The target is a bacterial protein containing a Pleckstrin homology domain. The site combines a helical face, an adjoining strand and nearby loops, including the stretch at the N-terminus.

Target sequence: MAVQERQVAFDREDQLKQIQSGLMQGEELFCVYDATGTGTGFVALTDHRVILQNKSFVGNKIAMVSLPYSRIVEVGLLSNKSWMGNFFSTSEVYVRTSGGDLHQMAFRGVDKAKYAHDLILHYLTK

Starting nanobody: QVQLVESGGGLVQPGRSLRLSCAASGYLLRLFRTAWYRQAPGKQRELVASIFLDDRTNYADSVKGRFTISRDNGKNTVYLQMNSLKPEDTAVYYCNVRADDYWGQGTQVTVSS

Predicted structure:
């Protein structure tokens, strides 16, 4: 059945519905993941762009930022290394745009961060 | 270059098992939805099973309980384990990656006494 082929990975259904309402025609959504940390709401990844909801604006404003892959020049993983030297977490991803802006995304675990990093890298090297 | 190569098809008797493989090169299968489709002569291509980036799976009603889709990320390969095969499972089986609409060449499965 064609409908079941478009299943999307997501943390929260309300975030998924919000993103789905704003997709371009033919745009494929891969995931909508909750973002942890100060000011970050969620991150969506599609075949065209990274979509960030930022809740850090002063007052009650919320920003939705679209970063097309053609405007991203760098993607990286951020890791925390324990003082024991063998434990670290890679739950954060950053992207840098061609205009120099840095966008940081904190995920609910290392597997989601690695997925996001590798998916973005796939489209940057395509 | 992206390549999807199916293997593991063949002629088997009813009730037997086969395992199909879809090996990818130039493409990380763990990032995208991968599916098996099948097409019998004179029929439309139909979805058999799919596996998603978060390991959730879906199956056509006609194969539930008999077929199992799985993925080995270390080998960049998706499998279809087909148990209790029936003559109506006879078809060419295709591997598909939805995101960029990649298809393999297909592997024939024939179930006949």
């Amino acid at each position: 059945m064609a409908v079941q082929e478009r299943q999307v990975a997501f943390d929260r259904e309300d975030q998924l519905k919000q993103i789905q309402s704003g997709l371009m025609q033919g745009e494929e959504l891969f995931c909508v993941y909750d973002a942890t940390g100060t000011g970050t709401g969620f991150v969506a990844l599609t075949d065209h762009r990274v979509i960030l909801q930022n809740k850090s604006f002063v007052g009650n404003k919320i920003a939705m930022v679209s970063l097309p892959y053609s405007r991203i020049v760098e993607v990286g993983l951020l890791s925390n290394k324990s003082w024991m030297g063998n434990f670290f977490s890679t739950s954060e991803v950053y992207v840098r745009t061609s205009g120099g802006d840095l966008h940081q995304m904190a995920f609910r675990g290392v597997d989601k961060a690695k997925y996001a990093h590798d998916l973005i890298l796939h489209y940057l090297t395509k | 270059q992206v390549q999807l190569v199916e293997s593991g098809g063949g002629l088997v008797q009813p009730g037997r098992s086969l395992r199909l493989s879809c090996a990818a090169s130039g493409y990380l299968l763990r990032l995208f939805r991968t599916a098996w489709y099948r097409q019998a002569p004179g029929k439309q291509r139909e979805l058999v099973a799919s596996i998603f980036l978060d390991d959730r799976t879906n199956y056509a009603d006609s194969v539930k309980g008999r077929f199992t889709i799985s993925r080995d990320n270390g080998k960049n390969t998706v499998y279809l384990q087909m148990n209790s095969l029936k003559p109506e499972d006879t078809a060419v089986y295709y591997c598909n990656v939805r995101a960029d609409d990649y298809w393999g060449q297909g592997t024939q499965v024939t179930v006949s006494s």

Numbering runs sequentially along each chain, without an antibody scheme. Every substitution is in the binder, and the starting design is the first running best. All structures, and all gains or losses in binding, are computational estimates rather than measurements.

## Round 1: F32Y, F52S and R98L

In CDR1, F32 nestles against target F30, L119, H122 and Y123. F52 in CDR2 lies along target E5 and Q7, while R98 in CDR3 faces the like charge of target R6.

With these substitutions, the modelled complex seems more loosely bound. No reliable pose emerges. A hydroxyl in a largely nonpolar patch, or the loss of the ring at 52, may outweigh any relief from repulsion.

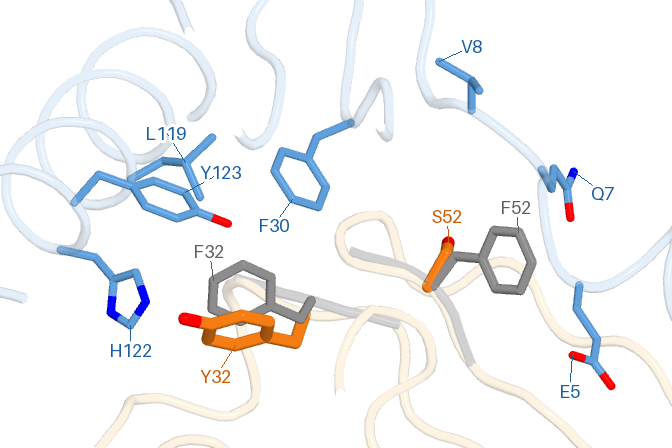
F32Y and F52S overlaid on the earlier pose near target E5, Q7, F30 and L119, with old side chains gray, new ones orange and target residues blue. Throughout, dashed lines are the polar contacts of just the one model drawn; the discussion ignores those that don't recur across predictions.

## Round 2: F32L and R33K

These substitutions alter F32, the ring against target F30 and L119, and its neighbor R33, which forms a salt bridge with target E5.

The result is a predicted loss of affinity, with the binder's placement uncertain. Leucine stays hydrophobic and lysine stays positive, so shape and reach may matter too.

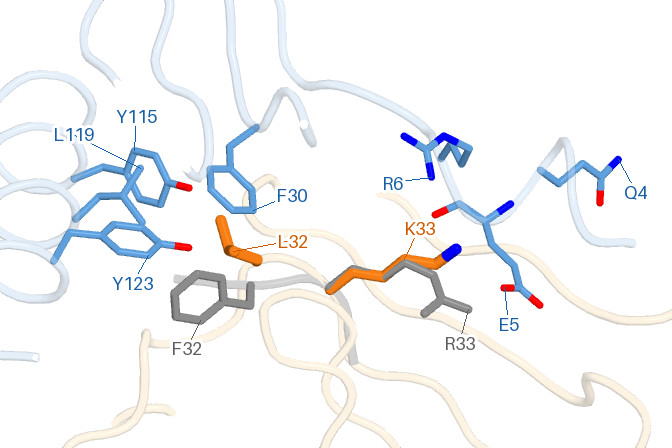
F32L and R33K overlaid on the earlier pose near target E5, F30 and L119.

## Round 3: L31I, F52S and R56T

L31 in CDR1 touches target Y115, D118 and L119, and makes a backbone hydrogen bond to Y115. F52 and R56 both lean on target Q7, with R56 also hydrogen-bonding to the backbone of target V8.

This variant's predicted grip is looser than before, and its position is unresolved. Two shorter CDR2 side chains plausibly lose hold of the N-terminal stretch, though isoleucine's different branching could also contribute.

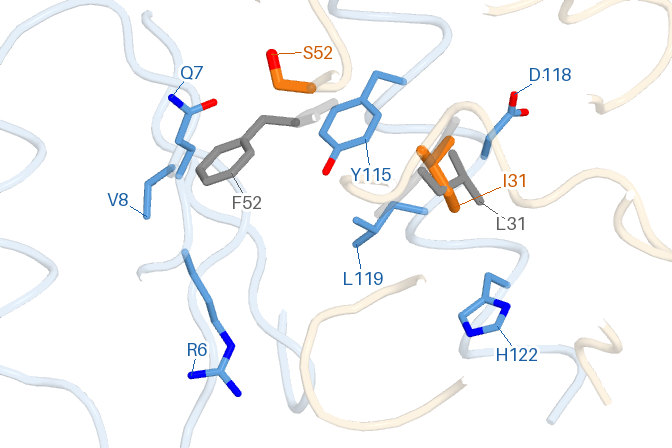
L31I and F52S near target Q7, Y115 and L119.

## Round 4: R98F and A99G

Both positions are in CDR3, where R98 sits near the positive target R6 and A99 touches target F30.

Against the running best, the variant loses on predicted affinity and finds no dependable pose. Removing a like charge is not enough here; glycine may sacrifice a small contact and loosen the loop.

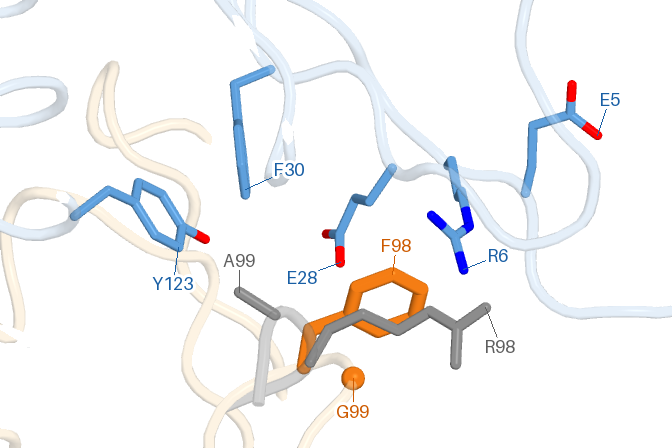
R98F and A99G near target R6, E28 and F30.

## Round 5: R33Y, R56L and A99N

R33 pairs with target E5, R56 hydrogen-bonds to the target backbone at V8, and A99 meets target F30.

If these substitutions are introduced, the computed verdict is impaired binding, without a trustworthy pose. Tyrosine cannot form the salt bridge and leucine's side chain cannot hydrogen-bond, so either could be responsible.

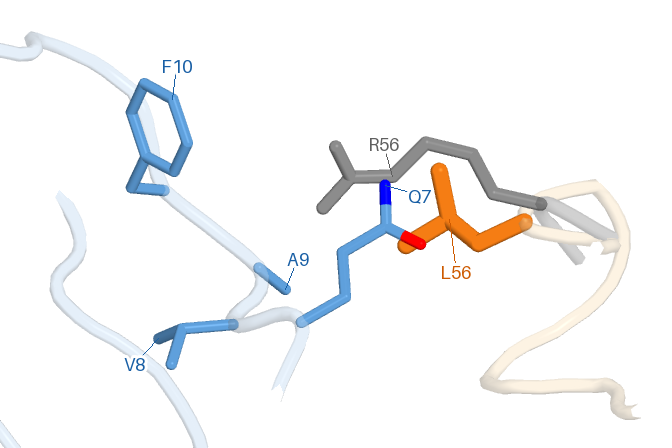
R56L overlaid on the earlier pose near target Q7, V8 and A9.

## Round 6: R30T and D54N

R30 in CDR1 forms a salt bridge with target D118, despite lying close to the positive target K114. D54 in CDR2 rests against target A9.

With both charges removed, the predicted complex seems less tightly bound. Its geometry is uncertain, but the salt bridge may be worth more than the repulsion costs.

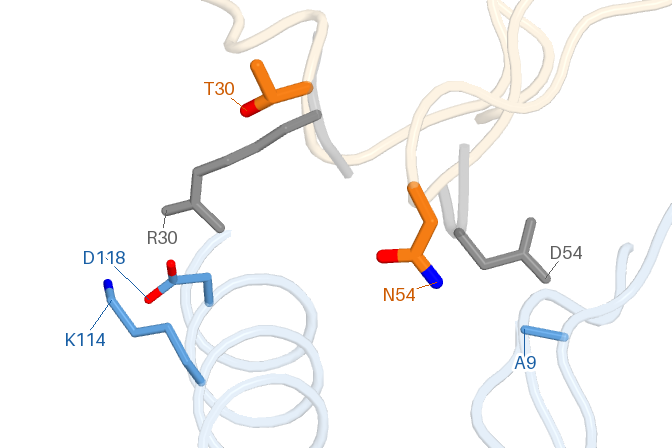
R30T and D54N near target A9, K114 and D118.

## Round 7: R30P and F52P

Prolines replace R30, the partner of target D118, and F52, which covers target E5 and Q7.

Predicted affinity falls, and no convincing arrangement appears. Proline restricts the backbone and supplies neither a charge nor a broad ring, which could hurt at either position.

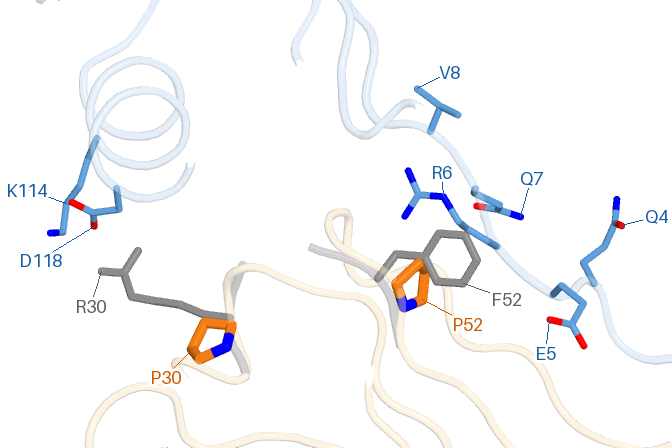
R30P and F52P near target E5, Q7 and D118.

## Round 8: L28K and L53P

L28 in CDR1 has no consistent contact with the target. L53 in CDR2 touches target A9, F30 and Y115.

The variant's predicted grip is tighter than before, and it becomes the running best, carrying both substitutions forward. K28 also stays clear of the target, while P53 keeps only Y115. Binder R98 gains a salt bridge with target E28, but D54 leaves target A9 and R56 loses its backbone hydrogen bond. The new bridge or a stiffer CDR2 may explain the gain; neither substitution is tested alone.

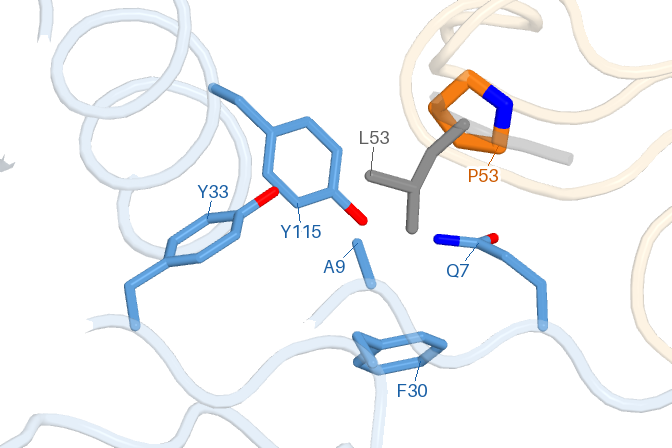
L53P near target A9, F30 and Y115.

## Round 9: G26S and P53V

G26 in CDR1 makes no lasting target contact, and P53 rests on target Y115.

Against the running best, this variant loses on modelled affinity. S26 remains off the target and V53 still touches Y115, so the contacts do not explain the loss.

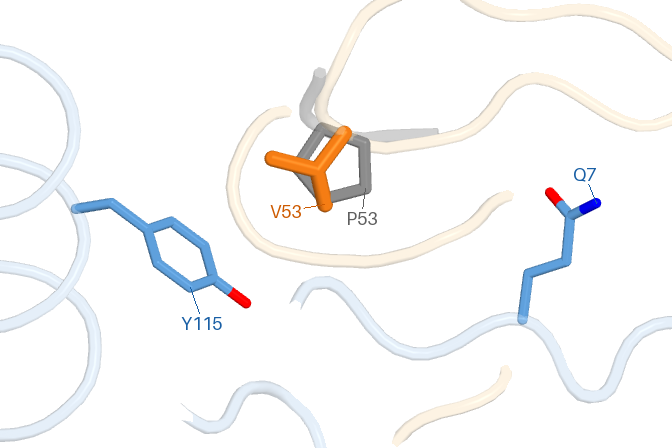
P53V near target Q7 and Y115.

## Round 10: T34V, P53I and A99P

In the running best, neither T34 in CDR1 nor A99 touches the target consistently, while P53 meets only target Y115.

With this trio introduced, the computed verdict is a large improvement, and all three are carried forward. The pose shifts: I53 reaches target A9, F30 and Y115, and P99 touches target E28 and F30, while V34 makes no steady contact. Binder F52 gains target V8 and A9, and D54 regains A9, although R98 loses its bridge to E28. Broader nonpolar packing plausibly helps, but the credit cannot be divided.

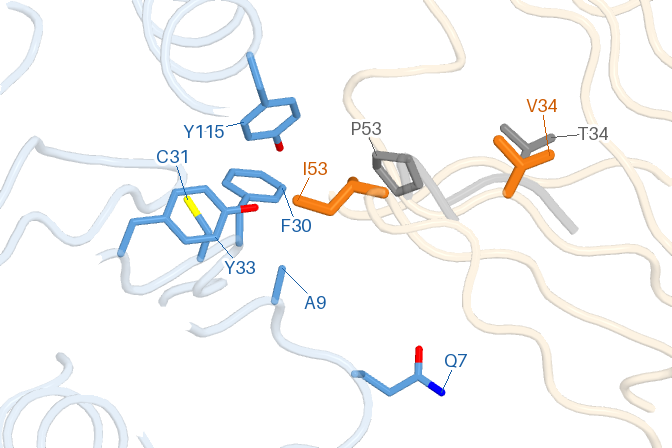
P53I and T34V with target A9, F30 and Y115.

## Round 11: V34T and P99K

V34 has no regular target partner, whereas P99 sits against target E28 and F30.

With these substitutions, the modelled complex seems more loosely bound. Neither T34 nor K99 holds a steady contact. Binder R98 gains salt bridges with target E28 and D47, but D100 loses its bridge to target K126. The loss may reflect that trade, the missing proline contacts, or an indirect effect of position 34.

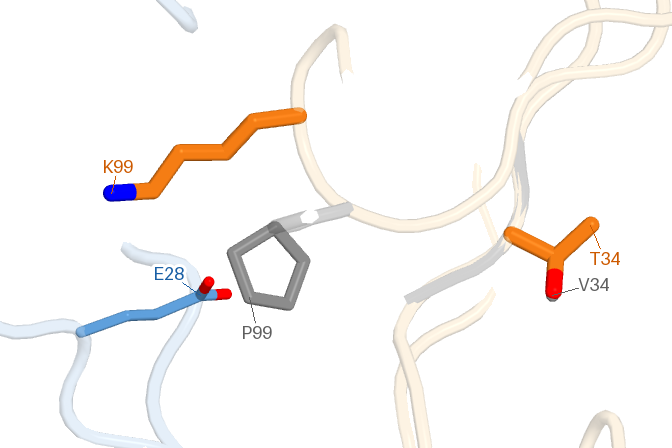
P99K and V34T with target E28, the old binder overlaid on the new pose.

## Round 12: Y27S, R33H and D100E

Y27 in CDR1 leans on target H122, R33 now only grazes target Q7, and D100 in CDR3 pairs with target K126.

The result is a large predicted loss of affinity, with no reliable pose. Serine may leave H122 uncovered, and glutamate, though still negative, may alter the geometry of the bridge.

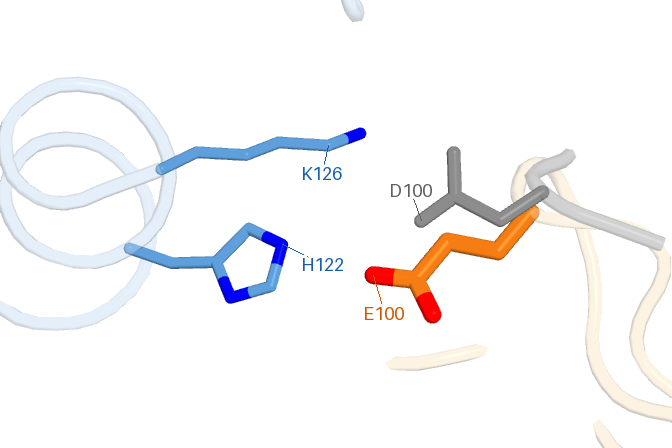
D100E overlaid on the earlier pose near target H122 and K126.

## Round 13: L31M, F32Y and D100Q

L31 now touches target H122 as well as Y115, D118 and L119. F32 adjoins it against target F30, L119, H122 and Y123, and D100 bridges to target K126.

The predicted grip is far looser than before, and the placement is uncertain. F32Y again accompanies a loss, as in round 1, but reshaping position 31 or neutralizing position 100 could also be to blame.

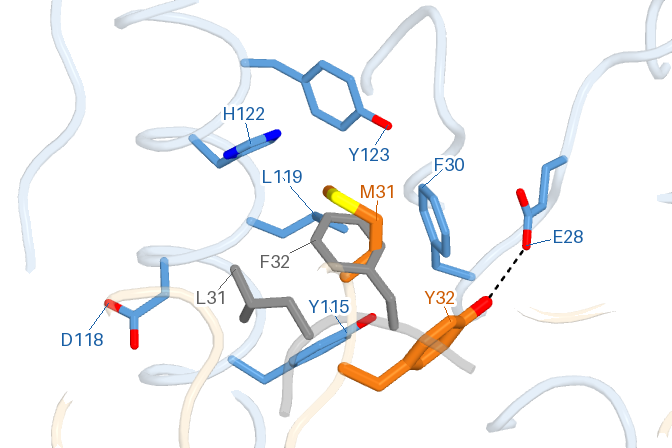
L31M and F32Y near target F30, Y115, L119 and H122.

## Round 14: L31I, R56K and D100A

L31 lies against the target helix, R56 hydrogen-bonds to the backbone of target V8 in this design, and D100 pairs with target K126.

Against the running best, the variant loses heavily on predicted affinity and has no settled pose. Alanine cannot keep the salt bridge, and isoleucine, which branches nearer the backbone, may fit the helix poorly.

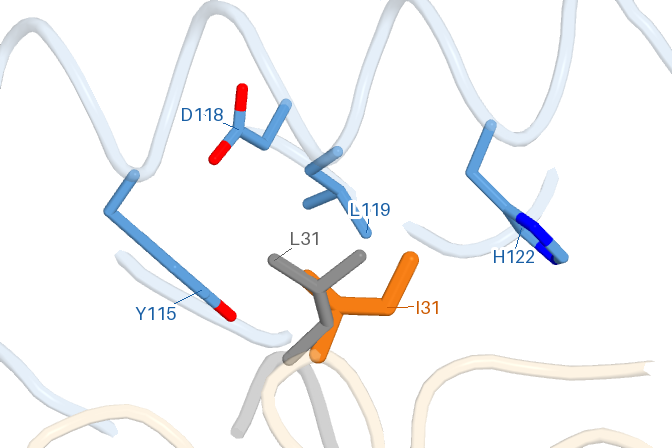
L31I near target Y115, D118, L119 and H122.

## Round 15: I53P and P99K

I53 spans target A9, F30 and Y115, while P99 touches target E28 and F30.

If both are replaced, the computed verdict is improved binding, giving a new running best. P53 keeps only Y115, and K99 just brushes target Q7. The pose shifts, bringing three binder residues onto target E5: R33 forms a salt bridge, framework L47 rests against it, and S50 adds a hydrogen bond. Binder F52 leaves target V8 and A9, and D54 leaves A9.

Better engagement of E5 may outweigh the lost packing. P99K also appears in the losing round 11, so its effect may depend on the residues at 34 and 53.

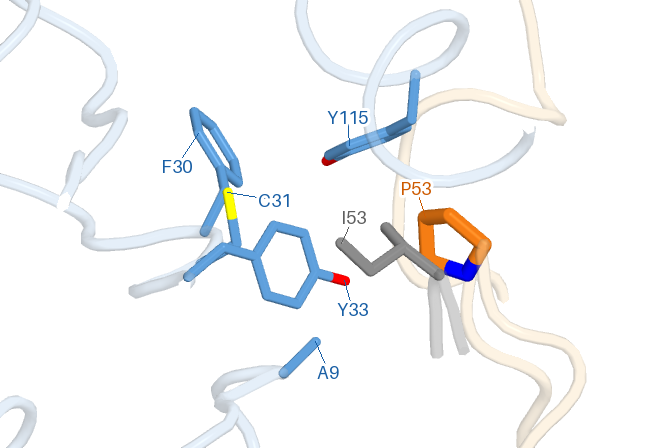
I53P near target A9, F30 and Y115.

## Round 16: L31F and R33Y

L31 fits against target Y115, D118, L119 and H122, and R33 again bridges to target E5.

With these substitutions, the modelled complex seems far more loosely bound, and no credible pose emerges. Phenylalanine may crowd the helix, while tyrosine gives up the charge that complements E5.

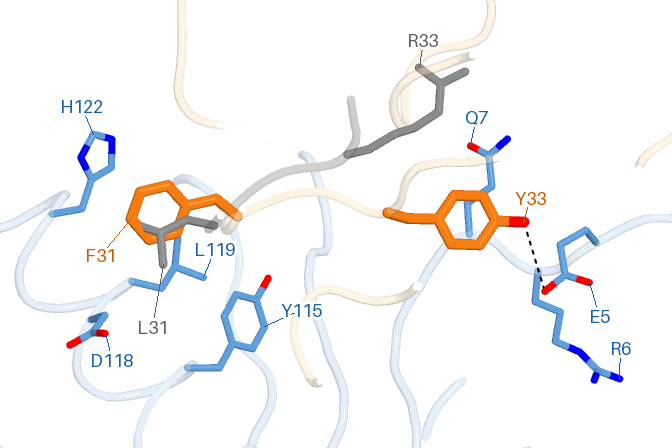
L31F and R33Y near target E5, Y115 and L119.

## What this target wants

The best design overall comes from round 15 and differs from the start by L28K, T34V, L53P and A99K. It is predicted to bind far better, with a confidently modelled interface.

Final nanobody: QVQLVESGGGLVQPGRSLRLSCAASGYKLRLFRVAWYRQAPGKQRELVASIFPDDRTNYADSVKGRFTISRDNGKNTVYLQMNSLKPEDTAVYYCNVRKDDYWGQGTQVTVSS

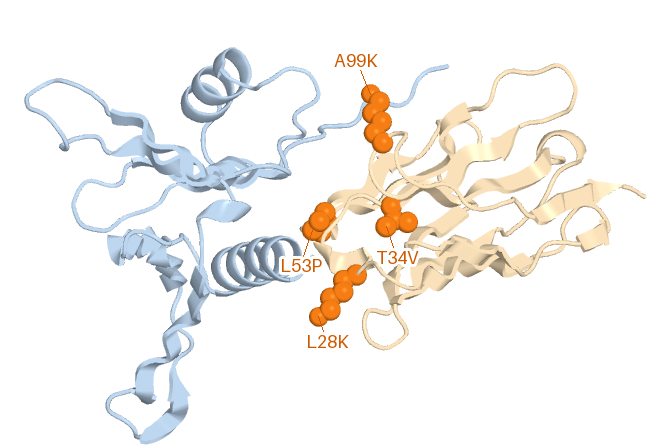
The final complex, with the target pale blue, the binder pale orange and side chains that differ from the start as orange spheres.

The predictions favor a nonpolar CDR1 core: leucine at 31 against target Y115 and L119, phenylalanine at 32 against target F30, L119 and H122, and tyrosine at 27 beside H122. Around it they favor arginines facing acids, with binder R30 meeting target D118, R33 meeting E5, and R98 meeting E28 and D47. Binder F52, L47, S50 and N58 also gather around target E5, while R56 hydrogen-bonds to the backbone of target R6.

Positions 53 and 99 seem to depend on context. Proline with lysine fares best and isoleucine with proline also does well, both alongside V34. The predictions discourage reshaping L31 or F32, stripping these arginines, or replacing F52 with something small. Because substitutions always come in groups here, these cautions apply to the combinations tried, and no single residue is shown to be essential.